Client: The target is the DNA polymerase sliding clamp from Candidatus Altarchaeales: MFKMFNAKASKVKDLKRAIESISVLVDEGTLNISSNGIDVKVIDPSQIAMGILNIPKSMFEEYTVEGEKDLVAGMNFLELSKLMKRARSDDTIELKIDNKIWIKFKGKTTRTYELGILETSTPSREPKIETVDEIKIAGNLFTDHVKDIEMVSSKIAIEINDKGVLLSGEGDVSDVKIEISDENLIEKNIKEDAKATFSIEYLKNLITAADADTIISLKLKTNSPMVIEYSIGTGGIKYYLAPRIEGV

The starting binder is this nanobody: EVQLVESGGGLVKPGGSLRLSCAASGFTFSSYNMAWFRQAPGKEREFVSAILTSGITYYARSVKGRFTISRDNAKNSLYLQMNSLRAEDTAVYYCAATDGSFLNILEGNIDYWGQGTLVTVSS

The two are predicted to dock like this:
């Protein structure tokens, strides 16, 4: 059997972000490789978050998938993430899949790594989530305020209303409330007020791949999973994050 | 054809116990997250408890410590042990199933619902 995938990219930062966006949720996952790009859908072991990554072929300078059907390959994202840390900004990255996964970094020197292809299972379908509100916010602003609440609480309440966004956390010693008015949002579209509470550890992980210039889209409905989206190069990541129901 | 059939409801005095059962058919039970919801007269249906395919359990604050959810994949059955029952627990209790890929407690994201079983807590 000779199913083959070859791809070459010089946009090292975007590929690192793409891999990181998934490795924060799972150690292992399945690549679905089509003529249009690479798609990954994962659910963390606790089933609290789902991540859907798209790496379109336009993120690659060369992109070749042999055969008529998509290539499905199990990937060790934990190990891939470690290897990607060895890529330098001036490297060219080559990905090849045949009976193994080959990763080549070509710069001043050429470094070639080999990973085994894992057994795979198809994750369940994307959930049907209805949201009523959407905001867009600069990644650095949102990340800074998530960190502010993390200092106080393991939970973050997010409220979207006609005044803006309210972030809050309650701790044993102190409480925090952060008001983000409309002028500090890139976009706000609301149908009704919405509020839900989330694990801050999960939320922090889901925004790890957003850099300072990334625009983060948040979509919310009261006590409902939040939809988090942002771009990675010409592709992107979409997350679903289940709200806190009750602390265990 | 998917069916979720609840049983075990009835009249019980405050402080009493009941065990609800839900027999499932028509789908791969072990691949679905299972949950209990309830609806009191004149109120919206609310989340009670969930048990994921992984075995992780969740409880609404109002029932935690009193109710225990469990599943038996070999019997395609979901259970809710309800102890220390109170008048506010009076409701129709519904068995619910959703695709096991993701914790989704929203009523609108439930794939299958049972017909419900009435629990009345009264002296």
């Amino acid at each position: 059997m000779f199913k083959m995938f070859n791809a070459k990219a010089s946009k090292v930062k975007d590929l690192k972000r793409a891999i990181e966006s998934i490795s924060v949720l799972v150690d292992e996952g399945t690549l679905n490789i089509s003529s249009n790009g690479i798609d990954v859908k994962v659910i963390d072991p606790s089933q609290i978050a789902m991540g859907i990554l798209n790496i379109p072929k336009s993120m690659f300078e060369e992109y070749t998938v042999e055969g008529e059907k998509d290539l499905v390959a199990g990937m060790n994202f934990l190990e891939l993430s470690k290897l990607m840390k060895r890529a330098r900004s001036d490297d060219t990255i080559e990905l090849k899949i045949d009976n193994k996964i080959w990763i080549k970094f070509k710069g001043k020197t050429t470094r070639t790594y080999e990973l085994g292809i894992l057994e795979t299972s198809t994750p369940s379908r994307e959930p049907k989530i209805e949201t009523v509100d959407e905001i867009k916010i600069a990644g650095n602003l949102f990340t800074d305020h998530v960190k502010d609440i993390e200092m106080v609480s393991s939970k973050i309440a997010i409220e979207i209303n006609d005044k803006g966004v309210l972030l809050s956390g309650e701790g044993d010693v102190s409480d925090v409330k952060i008001e983000i008015s409309d002028e500090n949002l890139i976009e706000k579209n609301i149908k009704e007020d919405a509020k839900a509470t989330f694990s801050i550890e999960y939320l922090k992980n889901l925004i790890t791949a957003a850099d300072a210039d990334t625009i983060i889209s948040l979509k919310l409905k009261t006590n409902s999973p939040m939809v988090i989206e942002y771009s990675i190069g010409t592709g992107g990541i979409k997350y679903y994050l289940a709200p806190r129901i009750e602390g265990v | 054809e998917v069916q979720l059939v609840e049983s075990g409801g009835g009249l019980v005095k405050p402080g009493g116990s009941l065990r609800l059962s839900c027999a499932a058919s028509g789908f791969t039970f072990s691949s679905y997250n299972m949950a209990w919801f309830r609806q009191a007269p004149g109120k919206e249906r609310e989340f009670v408890s969930a048990i994921l395919t992984s075995g992780i359990t969740y409880y609404a604050r109002s029932v935690k410590g009193r109710f225990t959810i469990s599943r038996d994949n070999a019997k395609n059955s979901l259970y809710l042990q309800m102890n220390s029952l109170r008048a506010e627990d009076t409701a129709v209790y519904y068995c619910a199933a959703t695709d096991g890929s993701f914790l989704n407690i929203l009523e609108g994201n439930i794939d299958y619902w049972g017909q419900g079983t009435l629990v009345t807590v009264s002296s």

Consultant: All structures here, and all gains or losses in binding, are computed rather than measured.

Client: Is binding preserved, improved, or reduced following F102S in the binder?

Consultant: Reduced, by prediction. F102, in CDR3, fills a largely hydrophobic pocket that includes the target's M50, P127, P225, Y240 and A242. Serine is probably too small and polar to replace the ring, and the variant has no reliable placement on the target. F102 stays.

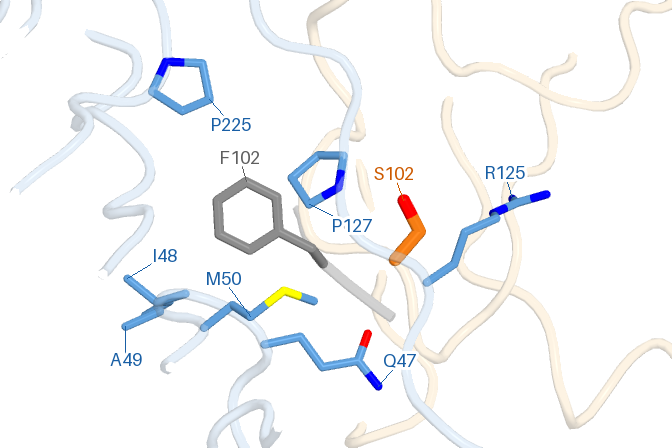
F102S near target residues including M50, P127 and P225, with the old side chain in gray, the new one in orange and the target's residues in blue. Only one of the repeated predictions is pictured each time, with dashes for its possible hydrogen bonds; a bond that most other predictions lack is treated as absent in the text.

Client: How's binding affected by L106F?

Consultant: Positively, the predictions say. L106 in CDR3 rests against the target's S224, whereas phenylalanine reaches the target's P225, A242, P243 and I245, a nonpolar surface that plausibly suits the ring. The binder's R61 also gains contact with target G247. This becomes the best design so far.

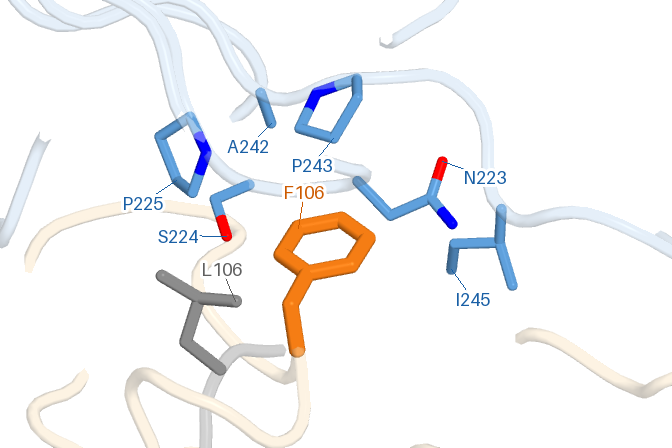
L106F with target residues S224, P225, A242, P243 and I245.

Client: What would you expect if I105N were applied to that design?

Consultant: Expect much weaker binding, likely. I105 in CDR3 lies against the target's I245, and with asparagine no dependable binding mode emerges. A polar amide is presumably a poor substitute in a contact between two isoleucines. I105 is kept.

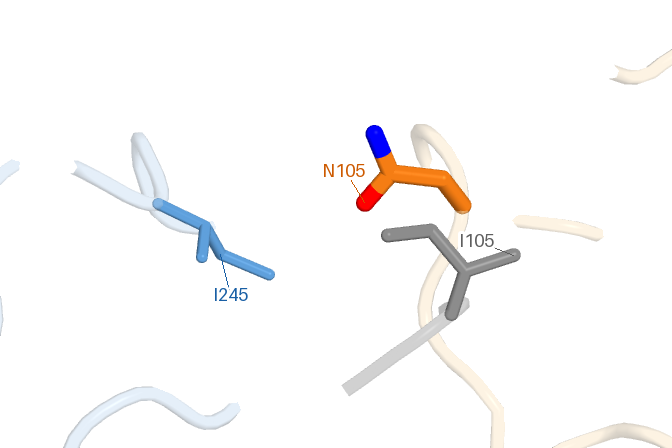
I105N beside the target's I245.

Client: Is the E107V variant better, worse, or the same as the best design so far?

Consultant: Far worse, as modelled, with no convincing arrangement of the complex. E107 in CDR3 has no consistent target contact in this design, so the contacts don't explain the loss. Valine might alter the loop's shape, but that is a guess. E107 remains.

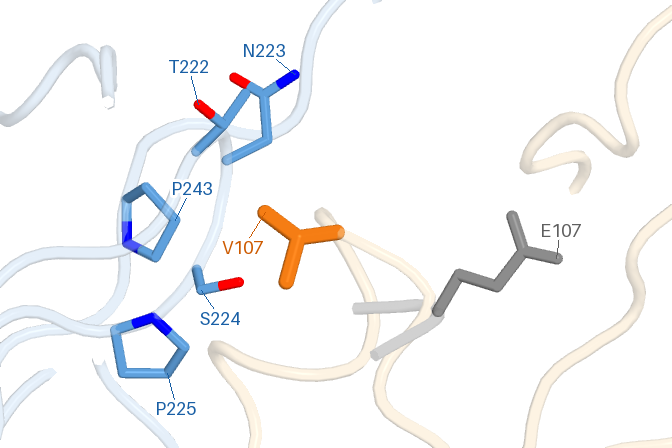
E107V laid onto the earlier design's pose, near target residues N223, S224, P225 and P243.

Client: How would you classify Y32S together with D99E: enhancing, neutral, or detrimental?

Consultant: Strongly detrimental to predicted affinity. Y32 in CDR1 only grazes the target's R125, while D99 in CDR3 sits against it and forms a salt bridge. The variant cannot be placed with confidence. Glutamate keeps the charge but may put it too far out, and serine removes a ring that may support the loops. Either could be responsible, and both are dropped.

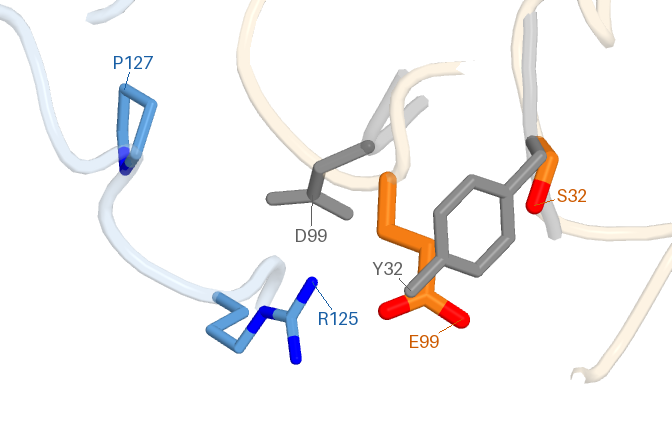
Y32S and D99E laid onto the earlier design's pose, with target residues R125 and P127.

Client: Is binding preserved, improved, or reduced following L52R plus D99T?

Consultant: Greatly reduced, in the prediction. L52 in CDR2 leans on the target's Q47, and the binder's D99 pairs with target R125. After the mutations there is no trustworthy pose. Threonine cannot form that salt bridge, and arginine may crowd the area around Q47, but their effects can't be separated. Neither is kept.

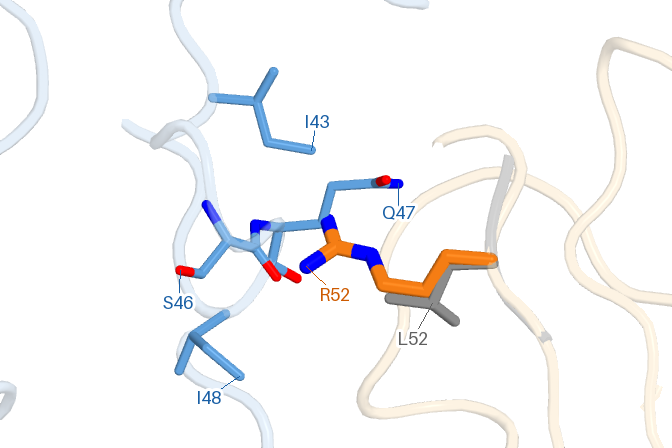
L52R laid onto the earlier design's pose, with target residues S46, Q47 and I48.

Client: How's binding affected by F102L with N109E?

Consultant: Very positively, according to the predictions, and the binder shifts on the target. F102 occupies the hydrophobic pocket, but L102 lies against the target's Q47 and hydrogen-bonds to it through the backbone. Further along CDR3, N109 only brushes the target around K128 and P225, whereas E109 nestles against target P127 and K128 and hydrogen-bonds to the K128 backbone. The nearby lysine may favor an acid.

In CDR2, the binder's T53 and S54 lose their hydrogen bonds to target Q47, while N33 in CDR1 gains one. The binder's Y58 gains a hydrogen bond to the target's S46 backbone and contact with its I48. The credit belongs to the pair, and both join L106F in the best design so far.

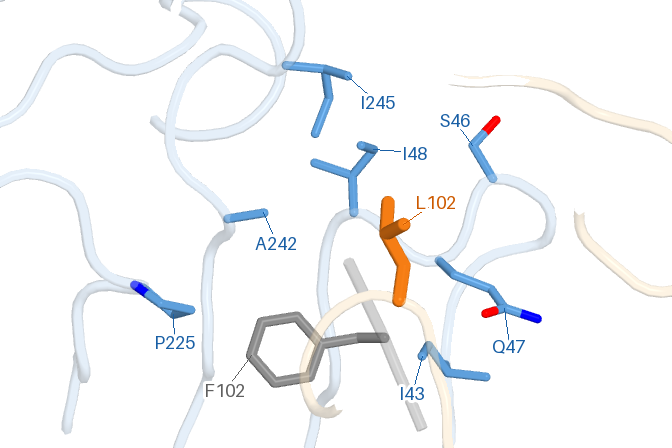
F102L with target residues including I43, Q47, I48 and A242.

Client: What would you expect if G100Y were applied next?

Consultant: Expect far weaker binding, probably. G100 in CDR3 makes only glancing contact with the target's R125, and tyrosine leaves the binder without a well-defined position. The loop may need glycine's backbone flexibility, or may lack room for a ring. G100 stays.

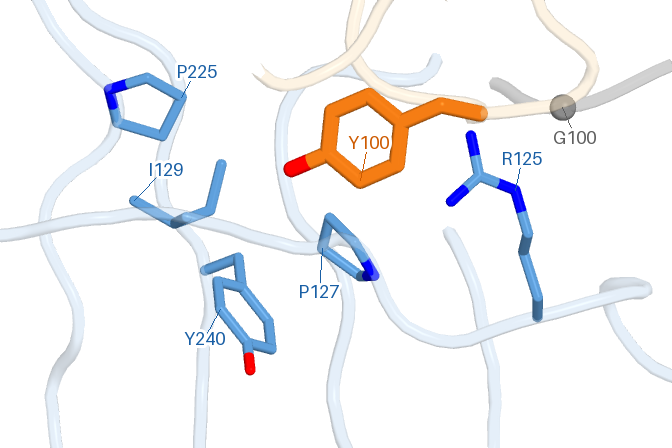
G100Y with target residues R125, P127, I129, P225 and Y240.

Client: Is the variant with N104A and E109Q better, worse, or the same as the best design so far?

Consultant: About the same, as computed. N104 in CDR3 skims the target's R125, E126 and P127, and alanine still skims P127. The binder's Q109 keeps the contact and backbone hydrogen bond with target K128, though it no longer presses on P127. A hydrogen bond from the binder's T98 to target R125 also goes. Unless the mutations offset each other, neither the amide at 104 nor the charge at 109 seems essential. The design keeps N104 and E109.

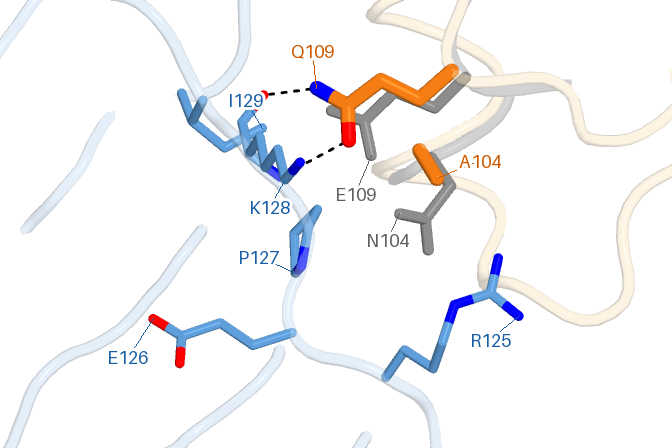
N104A and E109Q along the target's R125 to I129.

Client: Would you classify Y58W as enhancing, neutral, or detrimental?

Consultant: Detrimental to modelled affinity. Y58 in CDR2 touches the target's I48 and hydrogen-bonds to its S46 backbone. Tryptophan touches target I48 and I245 but loses the hydrogen bond, which suggests that the tyrosine hydroxyl is worth more here than a larger ring. Y58 is retained.

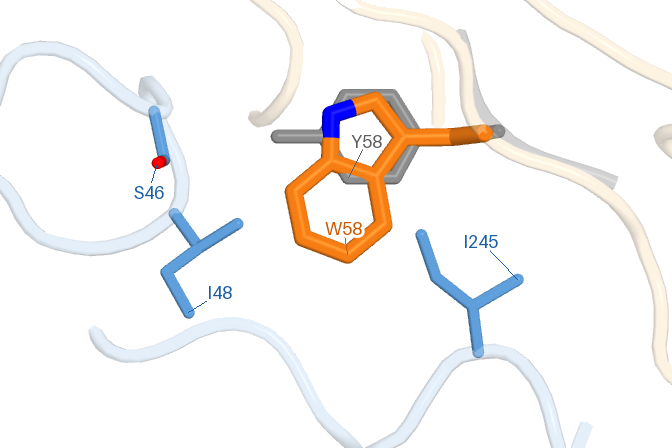
Y58W with target residues S46, I48 and I245.

Client: Is binding preserved, improved, or reduced following S101W and D111Q?

Consultant: Predicted to be sharply reduced. Both sit in CDR3, with S101 against the target's Q47 and D111 in a salt bridge with the target's R125. The variant finds no clear binding mode. Tryptophan may be too bulky, and glutamine removes the charge that pairs with arginine, so either could contribute. Both are discarded.

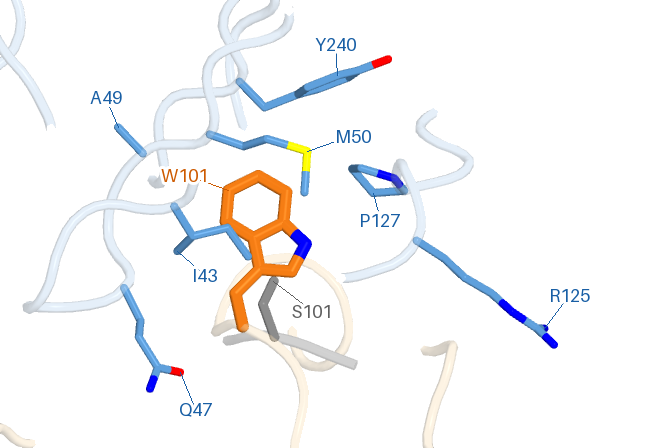
S101W with target residues including Q47, M50, R125 and Y240.

Client: How's binding affected by G100W?

Consultant: Very negatively, by prediction. Glycine's light touch on the target's R125 gives way to a complex too uncertain to interpret. As with tyrosine, a large ring appears incompatible with this part of CDR3, although smaller replacements are untested. G100 is kept.

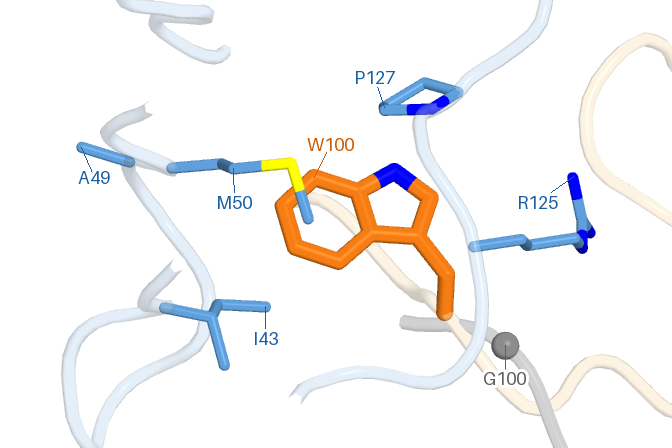
G100W with target residues I43, A49, M50, R125 and P127.

Client: What would you expect from S101Q on its own?

Consultant: Expect much weaker binding, likely. The binder's S101 fits against target Q47, and with glutamine no reliable pose remains. Glutamine is also polar, so size is the likelier problem. That would fit the S101W variant too, though it doesn't clear D111Q. Serine stays.

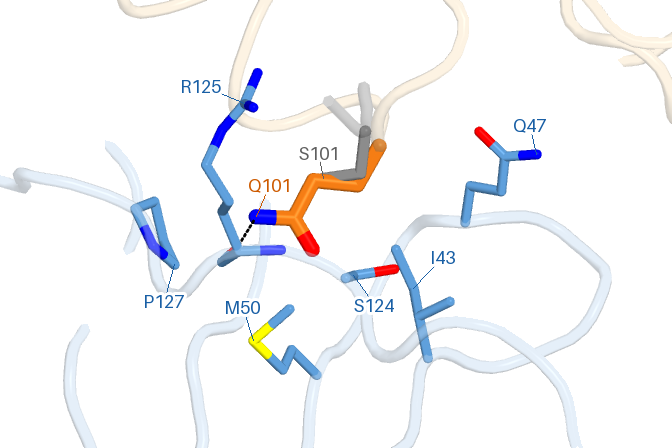
S101Q with target residues including Q47, S124 and R125.

Client: Is the E109W variant better, worse, or the same as the best design so far?

Consultant: Far worse, as predicted. Tryptophan gives up glutamate's contacts with the target's P127 and K128, including the backbone hydrogen bond, and merely grazes target R125. The binder's F106 gains contact with target P225, while its R61 loses target G247. The bulky ring probably can't fit where a slim polar side chain does. E109 remains.

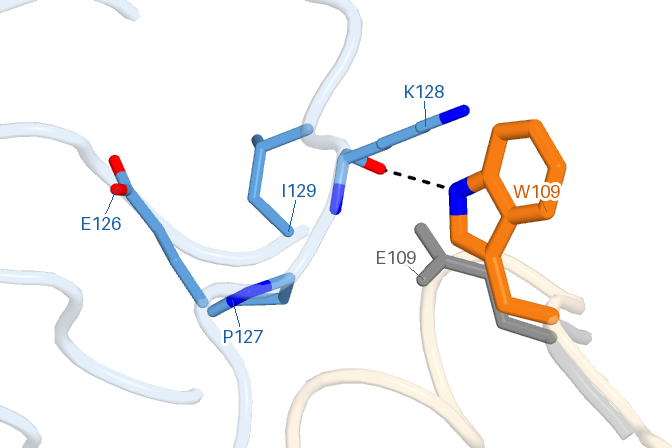
E109W with target residues E126, P127, K128 and I129.

Client: And how would you classify E109R: enhancing, neutral, or detrimental?

Consultant: Highly detrimental to computed affinity. Where glutamate holds the target's P127 and K128, arginine yields no credible placement. Since the variant with neutral glutamine holds up, losing the negative charge is unlikely to be the whole cause. Arginine's length, or repulsion from the target's K128 and R125, may matter more. E109 is kept.

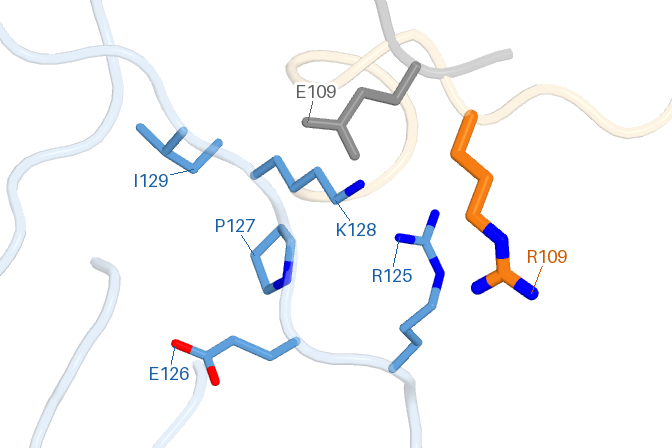
E109R with target residues including R125, P127 and K128.

Client: Is binding preserved, improved, or reduced following F106L?

Consultant: Improved, in the prediction. In the shifted pose, the binder's F106 touches target A242 and I245, and leucine touches only I245, so the contacts don't account for the gain. This reverses L106F, which suggests that the preferred size here depends on the pose and the rest of CDR3. The mutation is adopted.

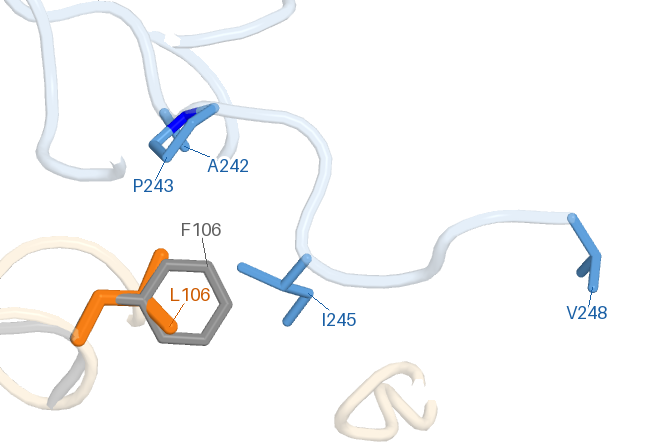
F106L with target residues A242, P243, I245 and V248.

Client: Which design is best overall?

Consultant: That one, which differs from the start only by F102L and N109E. It is predicted to bind far better than the starting design, and its interface is modelled with confidence.

Its sequence is: EVQLVESGGGLVKPGGSLRLSCAASGFTFSSYNMAWFRQAPGKEREFVSAILTSGITYYARSVKGRFTISRDNAKNSLYLQMNSLRAEDTAVYYCAATDGSLLNILEGEIDYWGQGTLVTVSS

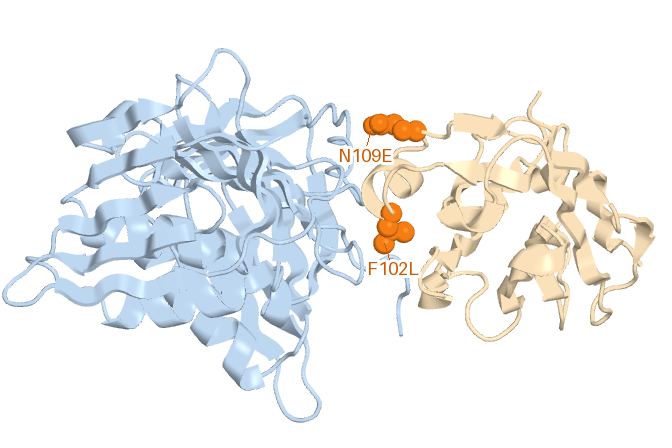
The whole final complex, with the target in pale blue, the binder in pale orange and the side chains changed by F102L and N109E as orange spheres.

Client: So what does this target want from a binder?

Consultant: The predictions favor a hydrophobic side chain in the pocket formed by the target's M50, P127, P225, Y240 and A242. The binder's F102 fills it at the start, and L103 does so in the final design. They also favor nonpolar residues at binder positions 105 and 106, with leucine preferred over phenylalanine at 106, against target I245, once L102 and E109 are present.

Polar contacts surround that core. The target's Q47 hydrogen-bonds with the binder's N33 and L102 backbone, with binder L52 and S101 alongside, and the binder's Y58 bonds to the target's S46 backbone. Acidic binder residues meet the target's basic ones: D99 and D111 pair with R125, E107 pairs with K221, and E109 lies against K128, where glutamine also seems acceptable. The binder's K64 adds a salt bridge to target E246.

On the binder, the predictions argue against large rings at 100, bulkier residues at 101, tryptophan at 58, and tryptophan or arginine at 109. Before the pose shift, they also disfavor serine at 102, asparagine at 105 and valine at 107. Keeping D99 and D111 looks prudent, though that evidence comes only from paired mutations.